# Nanobody mutations against a Thermodesulfobacteriota phosphoesterase

Target phosphoesterase: MKKIAVLSDTHFNTLSEATALVEHLLTSCFSSVDAVIHAGDLVHPELGLLFDGLPFYSVQGNMDCSQPGVPLQRILTIESWRIGVVHGWGPKDDLEQRMLEHFAPAHLDCLIYGHSHHPICHRVGGILVVNPGSAADRRSEPWHSVALLHVGETLEAEIINIDAL

Starting nanobody (numbered sequentially, like the target): EVQLQASGGGLVQAGGSLRLSCAASGSPISKLQIAWYRQSPGKERELVAKSILGYTYYADSVKGRFTISNDAAKNTVDLQMNSLKPEDTAVYYCNAVRFEIEEDGGPGDVVWGQGTQVTVSS

Computed backbone of the complex, before any changes:
Amino acid sequence: MKKIAVLSDTHFNTLSEATALVEHLLTSCFSSVDAVIHAGDLVHPELGLLFDGLPFYSVQGNMDCSQPGVPLQRILTIESWRIGVVHGWGPKDDLEQRMLEHFAPAHLDCLIYGHSHHPICHRVGGILVVNPGSAADRRSEPWHSVALLHVGETLEAEIINIDAL
Amino acid sequence: EVQLQASGGGLVQAGGSLRLSCAASGSPISKLQIAWYRQSPGKERELVAKSILGYTYYADSVKGRFTISNDAAKNTVDLQMNSLKPEDTAVYYCNAVRFEIEEDGGPGDVVWGQGTQVTVSS
Repeated sequence: MKKIAVLSDTHFNTLSEATALVEHLLTSCFSSVDAVIHAGDLVHPELGLLFDGLPFYSVQGNMDCSQPGVPLQRILTIESWRIGVVHGWGPKDDLEQRMLEHFAPAHLDCLIYGHSHHPICHRVGGILVVNPGSAADRRSEPWHSVALLHVGETLEAEIINIDAL
Repeated sequence: EVQLQASGGGLVQAGGSLRLSCAASGSPISKLQIAWYRQSPGKERELVAKSILGYTYYADSVKGRFTISNDAAKNTVDLQMNSLKPEDTAVYYCNAVRFEIEEDGGPGDVVWGQGTQVTVSS
């Protein structure tokens, strides 16, 4: 059983703010995670260093500078599950459908995306679909959020309201 | 192999306009994210504008003044710069990143073009 931290759209104004929040998460809801997935719009490219040497897998968001080794989209294989990661583009209205169609040939078990800052955790057909929302920039959402992915004999996820921590 | 060539820089007075062009070879631009960056002396390179699958994104400092556009026939992505200010003085670069999905987290290719100087006099 692996636990994977899932974030997106962190949009920190300063690295100091990022450090404080990441330390809080690592001592609470992320205290025993095996890796981190970030679905883009980190803004600070050093964000992964704050996760204390955990494997950090990210994709480029719309506000991110291109970095070597950070693709626009990727598929991770974890415990034989195929997990697609993409930030997302364009209007929010049909974003999930467009991302699912974009990855349809890849035969995913799970799709993780961002862009909307709106937390999602549900299944579409056999695909687990997760948007963690934003830990730092909730827009019109009632809370700031992240997600946890539970990877084992089954593949499950949960959205975490981090304002209640 | 993707290669990029940026052109169109020059000297212009404040309030003027310039059009930069990023020509791609080795891939259709429809398979690339192409972005424009700039770097002023003593500063880090900053993102100016992106074009991704027909969607455009701009830095706040240039929004409303700069327009990025694709020309599939020429295989170019252009940056139209209007209402130029002395603060826009920089070397401008384009880069490309492929949309190809990388399995198991392989590195995405990032390709940079050579820079083109834009100088805006007051």

All structures and binding effects described here were computed, and none was measured.

## I52L + E100G

I52L + E100G left predicted binding about level with the starting design, the initial reference. In CDR2, leucine lay against target W89 as isoleucine had, while CDR3 position 100 only grazed target Q73 either way. Binder F99 lost its backbone hydrogen bond to target Q73 but reached target H102. Neither mutation was kept.

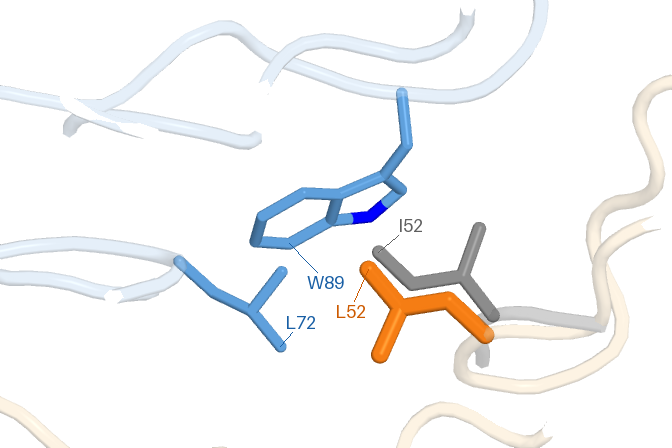
I52L beside target L72 and W89, with the old side chain gray, the new one orange and target residues blue. Here and below, any dashes link polar atoms that lie close in one sampled model; the text counts only contacts that most of the models share.

## L53V + D104E

L53V + D104E gave a predicted loss. Valine preserved the CDR2 contact with target W89, but in CDR3 the longer glutamate lacked the backbone hydrogen bond that D104 had made with target I75. Retaining the charge was apparently not enough.

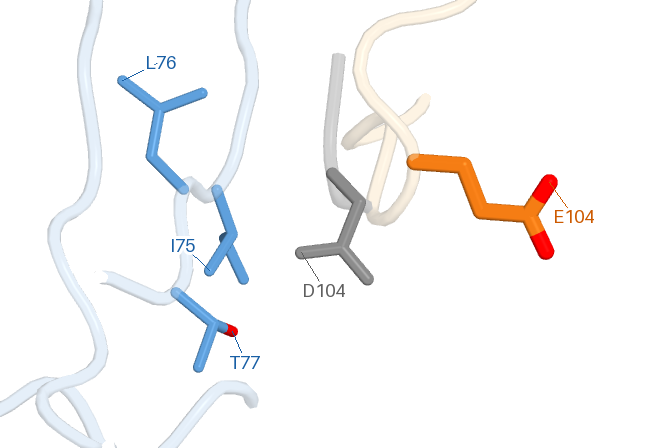
D104E with target I75, L76 and T77.

## K50R + D104A

A predicted loss also followed K50R + D104A. In CDR2, K50 had hydrogen-bonded to target Q60 and the backbone of target G61, N62 and D64. Arginine kept only the bonds to N62 and D64, perhaps because its broad guanidinium group fitted less well. Binder A104 made no stable contact.

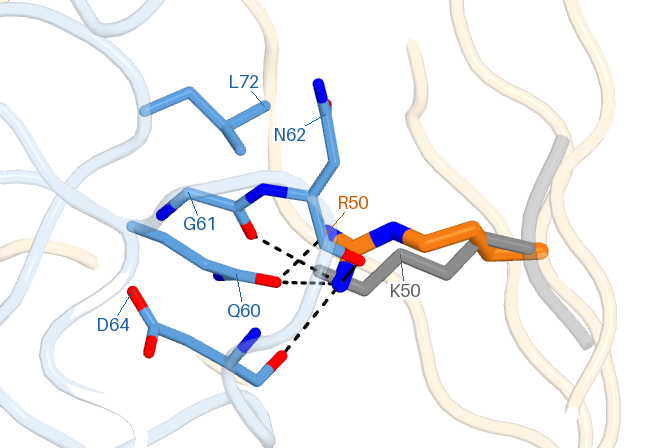
K50R with target Q60, G61, N62 and D64.

## I101S + D104I

I101S + D104I caused a large predicted loss, and the complex could not be modelled reliably. In CDR3, I101 had rested against target Q73, R74, I75 and F103. A small, polar serine would probably cover this partly hydrophobic patch poorly, although D104 was replaced too.

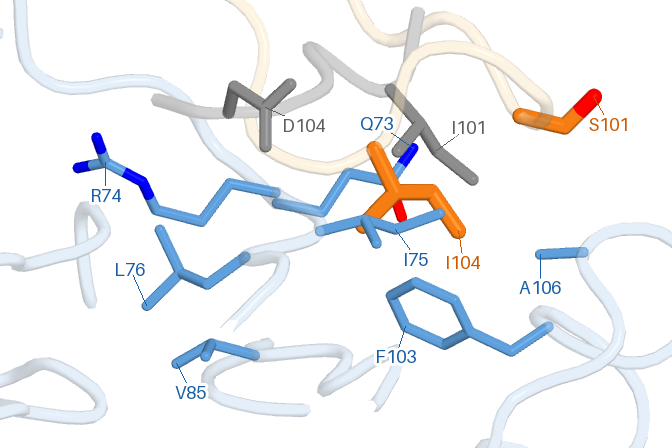
I101S + D104I laid onto the reference pose, near target Q73, R74, I75, L76 and F103.

## Y57D + R98H

Y57D + R98H made little predicted difference and was not kept. In CDR2, aspartate still touched target N62 but lacked the tyrosine's hydrogen bond to the backbone of target G90. CDR3 position 98 remained marginal to target L72, and binder F99 gained contact with target H102.

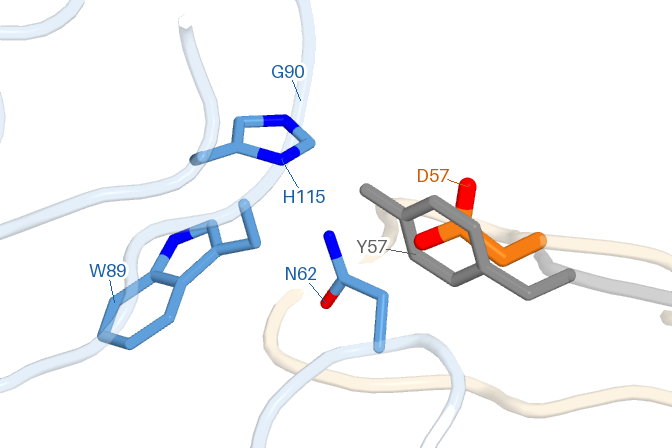
Y57D with target N62, W89, G90 and H115.

## R98V + F99E

With R98V + F99E the predicted loss was large, and no dependable binding mode emerged. Binder R98 had hardly engaged the target, whereas F99 had contacted target L72 and W89. Placing a carboxylate against those nonpolar side chains was the likelier cause.

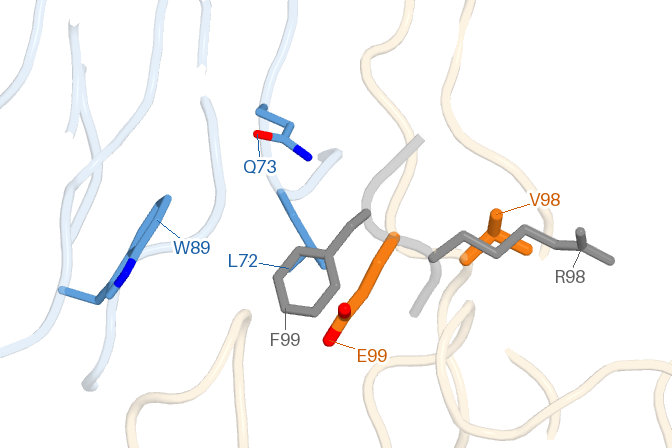
R98V + F99E with target L72, Q73 and W89.

## E103Y + V110I

Predicted binding was essentially unchanged by E103Y + V110I, both in CDR3. Tyrosine stayed against target I75 but gave up the salt bridge to target R82, while isoleucine extended from target S66 to Q67. Backbone bonds from binder F99 and D104 also disappeared, so the contacts did not readily explain the even result. The reference stayed.

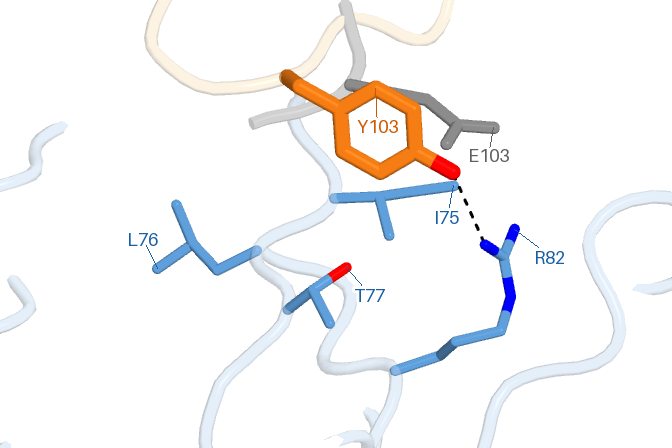
E103Y with target I75, L76, T77 and R82.

## F99V + I101P

F99V + I101P produced a predicted gain and became the reference. Valine kept the contact with target L72 and the backbone bond to target Q73, but no longer reached target W89. Proline lay against target Q73, I75 and F103, dropping R74, and binder G108 gained a backbone bond to target G69. A β-branched residue and a proline may together have stiffened CDR3 in a shape suited to the target strand.

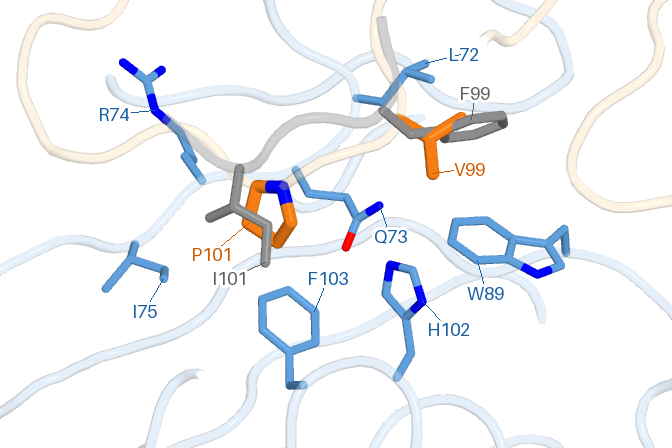
F99V + I101P with target L72, Q73, R74, I75, W89 and F103.

## K50G + D104N

K50G + D104N led to a large predicted loss, with no reliable placement of the nanobody. Glycine removed the amine that had bonded to the target's Q60–D64 loop. Asparagine neutralized D104, which in this reference also touched target L76 and bonded to the backbone of target T77. Either change could have contributed.

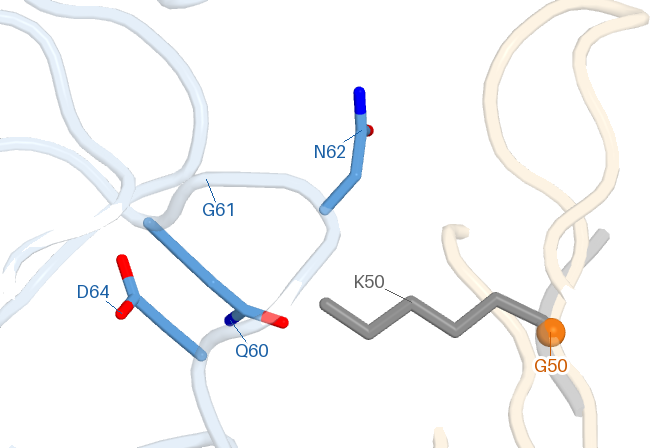
K50G laid onto the reference pose, with target Q60, G61, N62 and D64.

## Y55P + G108L

Y55P + G108L likewise brought a large predicted loss and an uncertain complex. Proline removed the CDR2 ring that had covered target W89, G90 and P91, and may have distorted that loop. Leucine added bulk where the CDR3 backbone had bonded to target G69.

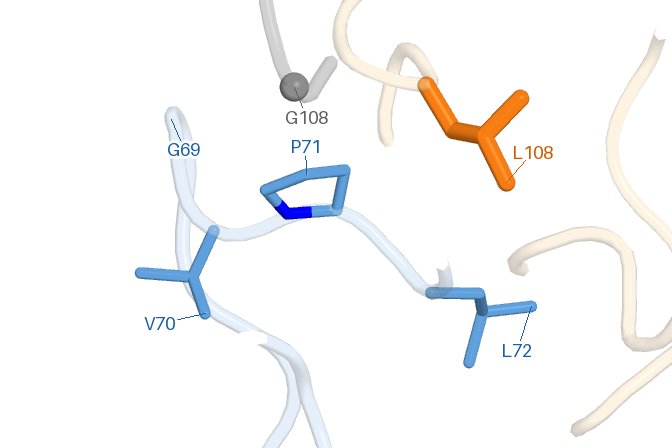
G108L with target G69, V70, P71 and L72.

## L53Y + E103Y

For L53Y + E103Y, the predicted loss was large and the binding mode unresolved. Binder L53 had contacted target W89, and binder E103 had paired with target R82. E103Y had been tolerated earlier, which cast suspicion on Y53, but both the reference and the accompanying mutation differed.

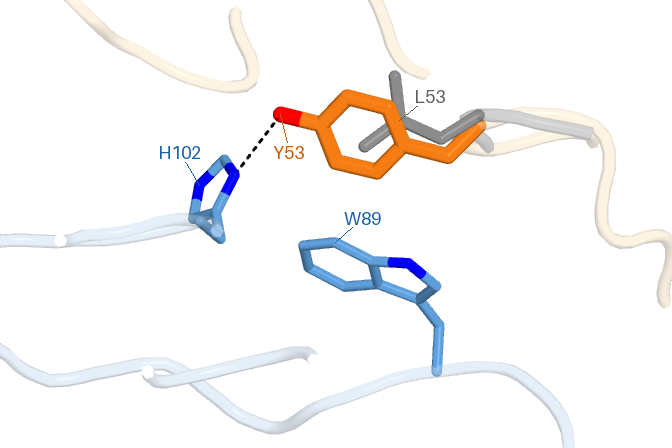
L53Y with target W89 and H102.

## Y55W + Y57I

Y55W + Y57I resulted in a predicted loss. Tryptophan covered target W89, G90 and P91 as tyrosine had. Binder Y57, however, now contacted target N62, W89 and H115 and hydrogen-bonded to target N62 and G90, and isoleucine retained only contact with N62. These broader contacts may explain why replacing Y57 seemed costlier than before.

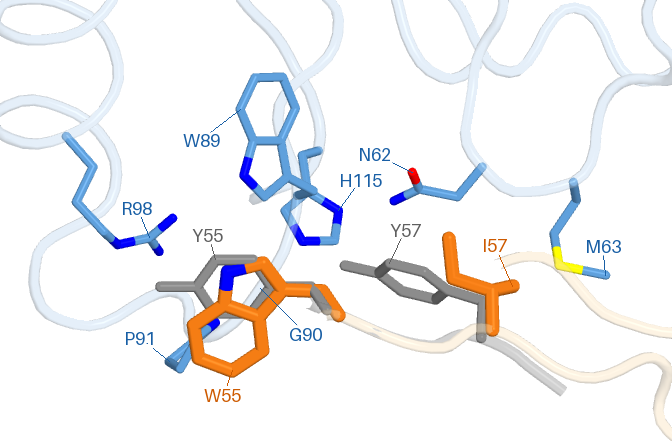
Y55W + Y57I with target N62, W89, G90, P91 and H115.

## V99A + G108D

A large predicted loss accompanied V99A + G108D. Alanine kept the backbone bond to target Q73 but fell short of target L72, while aspartate still bonded to target G69. Binder D104 gained a salt bridge to target R74, but binder E102 lost its links to target P71 and Q73, and binder Y57 left target H115. CDR3 had probably shifted.

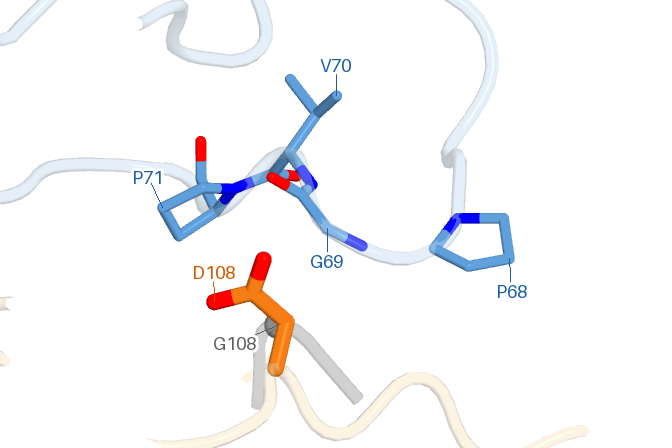
G108D with target P68, G69, V70 and P71.

## L53F + V97E

L53F + V97E yielded a predicted gain and replaced the reference. Phenylalanine extended from target W89 to H102, offering a flat nonpolar face to aromatic neighbors. In CDR3, glutamate kept valine's contact with target L72 and added hydrogen bonds to target Q60 and S66. Together these seemingly outweighed losing the bond between binder G108 and target G69.

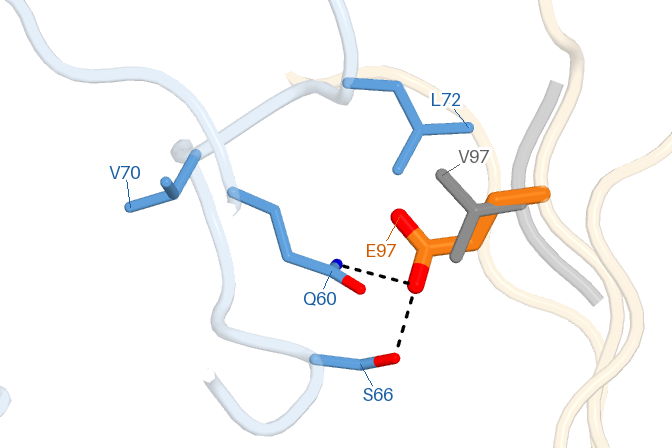
V97E with target Q60, S66, V70 and L72.

## Q33M + Y57L

Q33M + Y57L incurred a large predicted loss. In CDR1, methionine retained contact with target L72 but not glutamine's hydrogen bond to target Q60. Leucine touched only target N62, losing the tyrosine's links to target W89, G90 and H115. Both mutations replaced a hydrogen-bonding group with a nonpolar one.

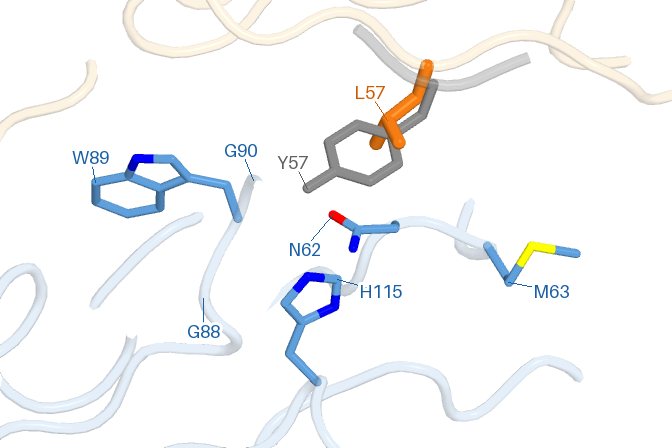
Y57L with target N62, W89, G90 and H115.

## E97S + D104F

The predicted loss from E97S + D104F was large. Serine still touched target L72 but seemed too short to bond to target Q60 and S66. Phenylalanine made no lasting contact, forfeiting the bonds from D104 to the backbone of target I75 and T77.

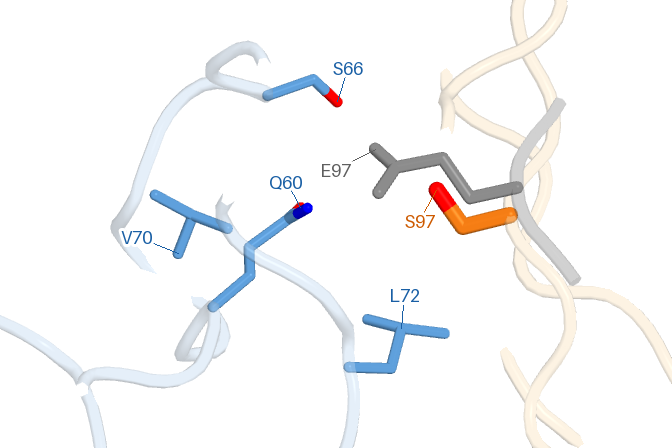
E97S with target Q60, S66, V70 and L72.

## E102V + G108V

E102V + G108V gave a predicted gain, and both mutations were kept. V102 preserved the contact with target P71 and the backbone bonds to target Q73 and I75, a pairing that may suit valine's preference for strands. V108 rested against target G69 and P71, where glycine had no longer made a stable contact.

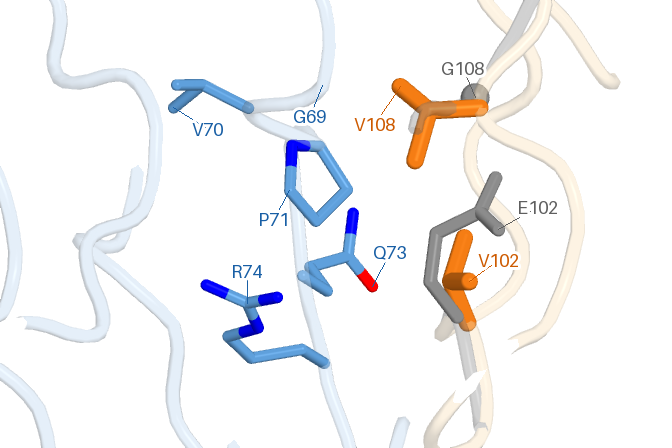
E102V + G108V with target G69, V70, P71, Q73 and R74.

## The resulting design

The best design carried L53F + V97E + F99V + I101P + E102V + G108V. It showed a large predicted gain over the start and a confidently modelled interface.

Its sequence: EVQLQASGGGLVQAGGSLRLSCAASGSPISKLQIAWYRQSPGKERELVAKSIFGYTYYADSVKGRFTISNDAAKNTVDLQMNSLKPEDTAVYYCNAERVEPVEDGGPVDVVWGQGTQVTVSS

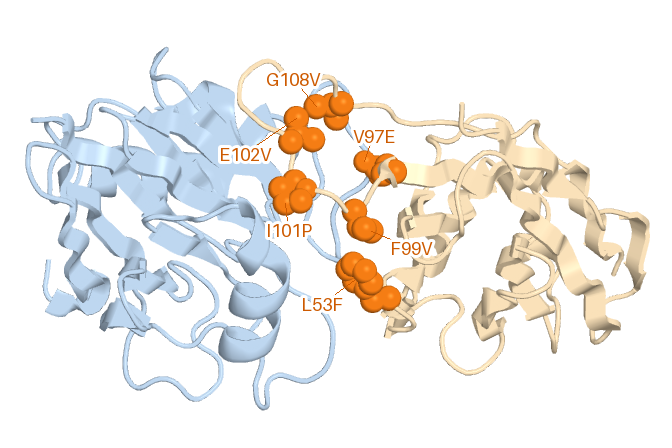
The final complex, with the target pale blue, the binder pale orange and mutated side chains as orange spheres.

## What the predictions favor

Mutations came in pairs, so preferences at single positions remain inferences. Along the target's Q73–T77 strand, the predictions favored CDR3 backbone pairing through V99, V102 and D104, with P101 against target I75 and F103 and compact, nonpolar V108 beside target P71. Binder E103 paired with target R82, although that bridge was dispensable in one design.

Around target Q60–S66, they favored hydrogen-bonding side chains: binder Q33, K50 and E97, alongside the untested Y37 and N95. Around target W89, they favored nonpolar and aromatic cover from binder I52, F53, Y55 and Y57.

Every design replacing binder K50 or D104 showed a predicted loss. Other binder choices to avoid, on this paired evidence, were glutamate or alanine at 99, serine at 97 or 101, methionine at 33, valine or tyrosine at 53, proline at 55, aliphatic residues at 57, and leucine or aspartate at 108.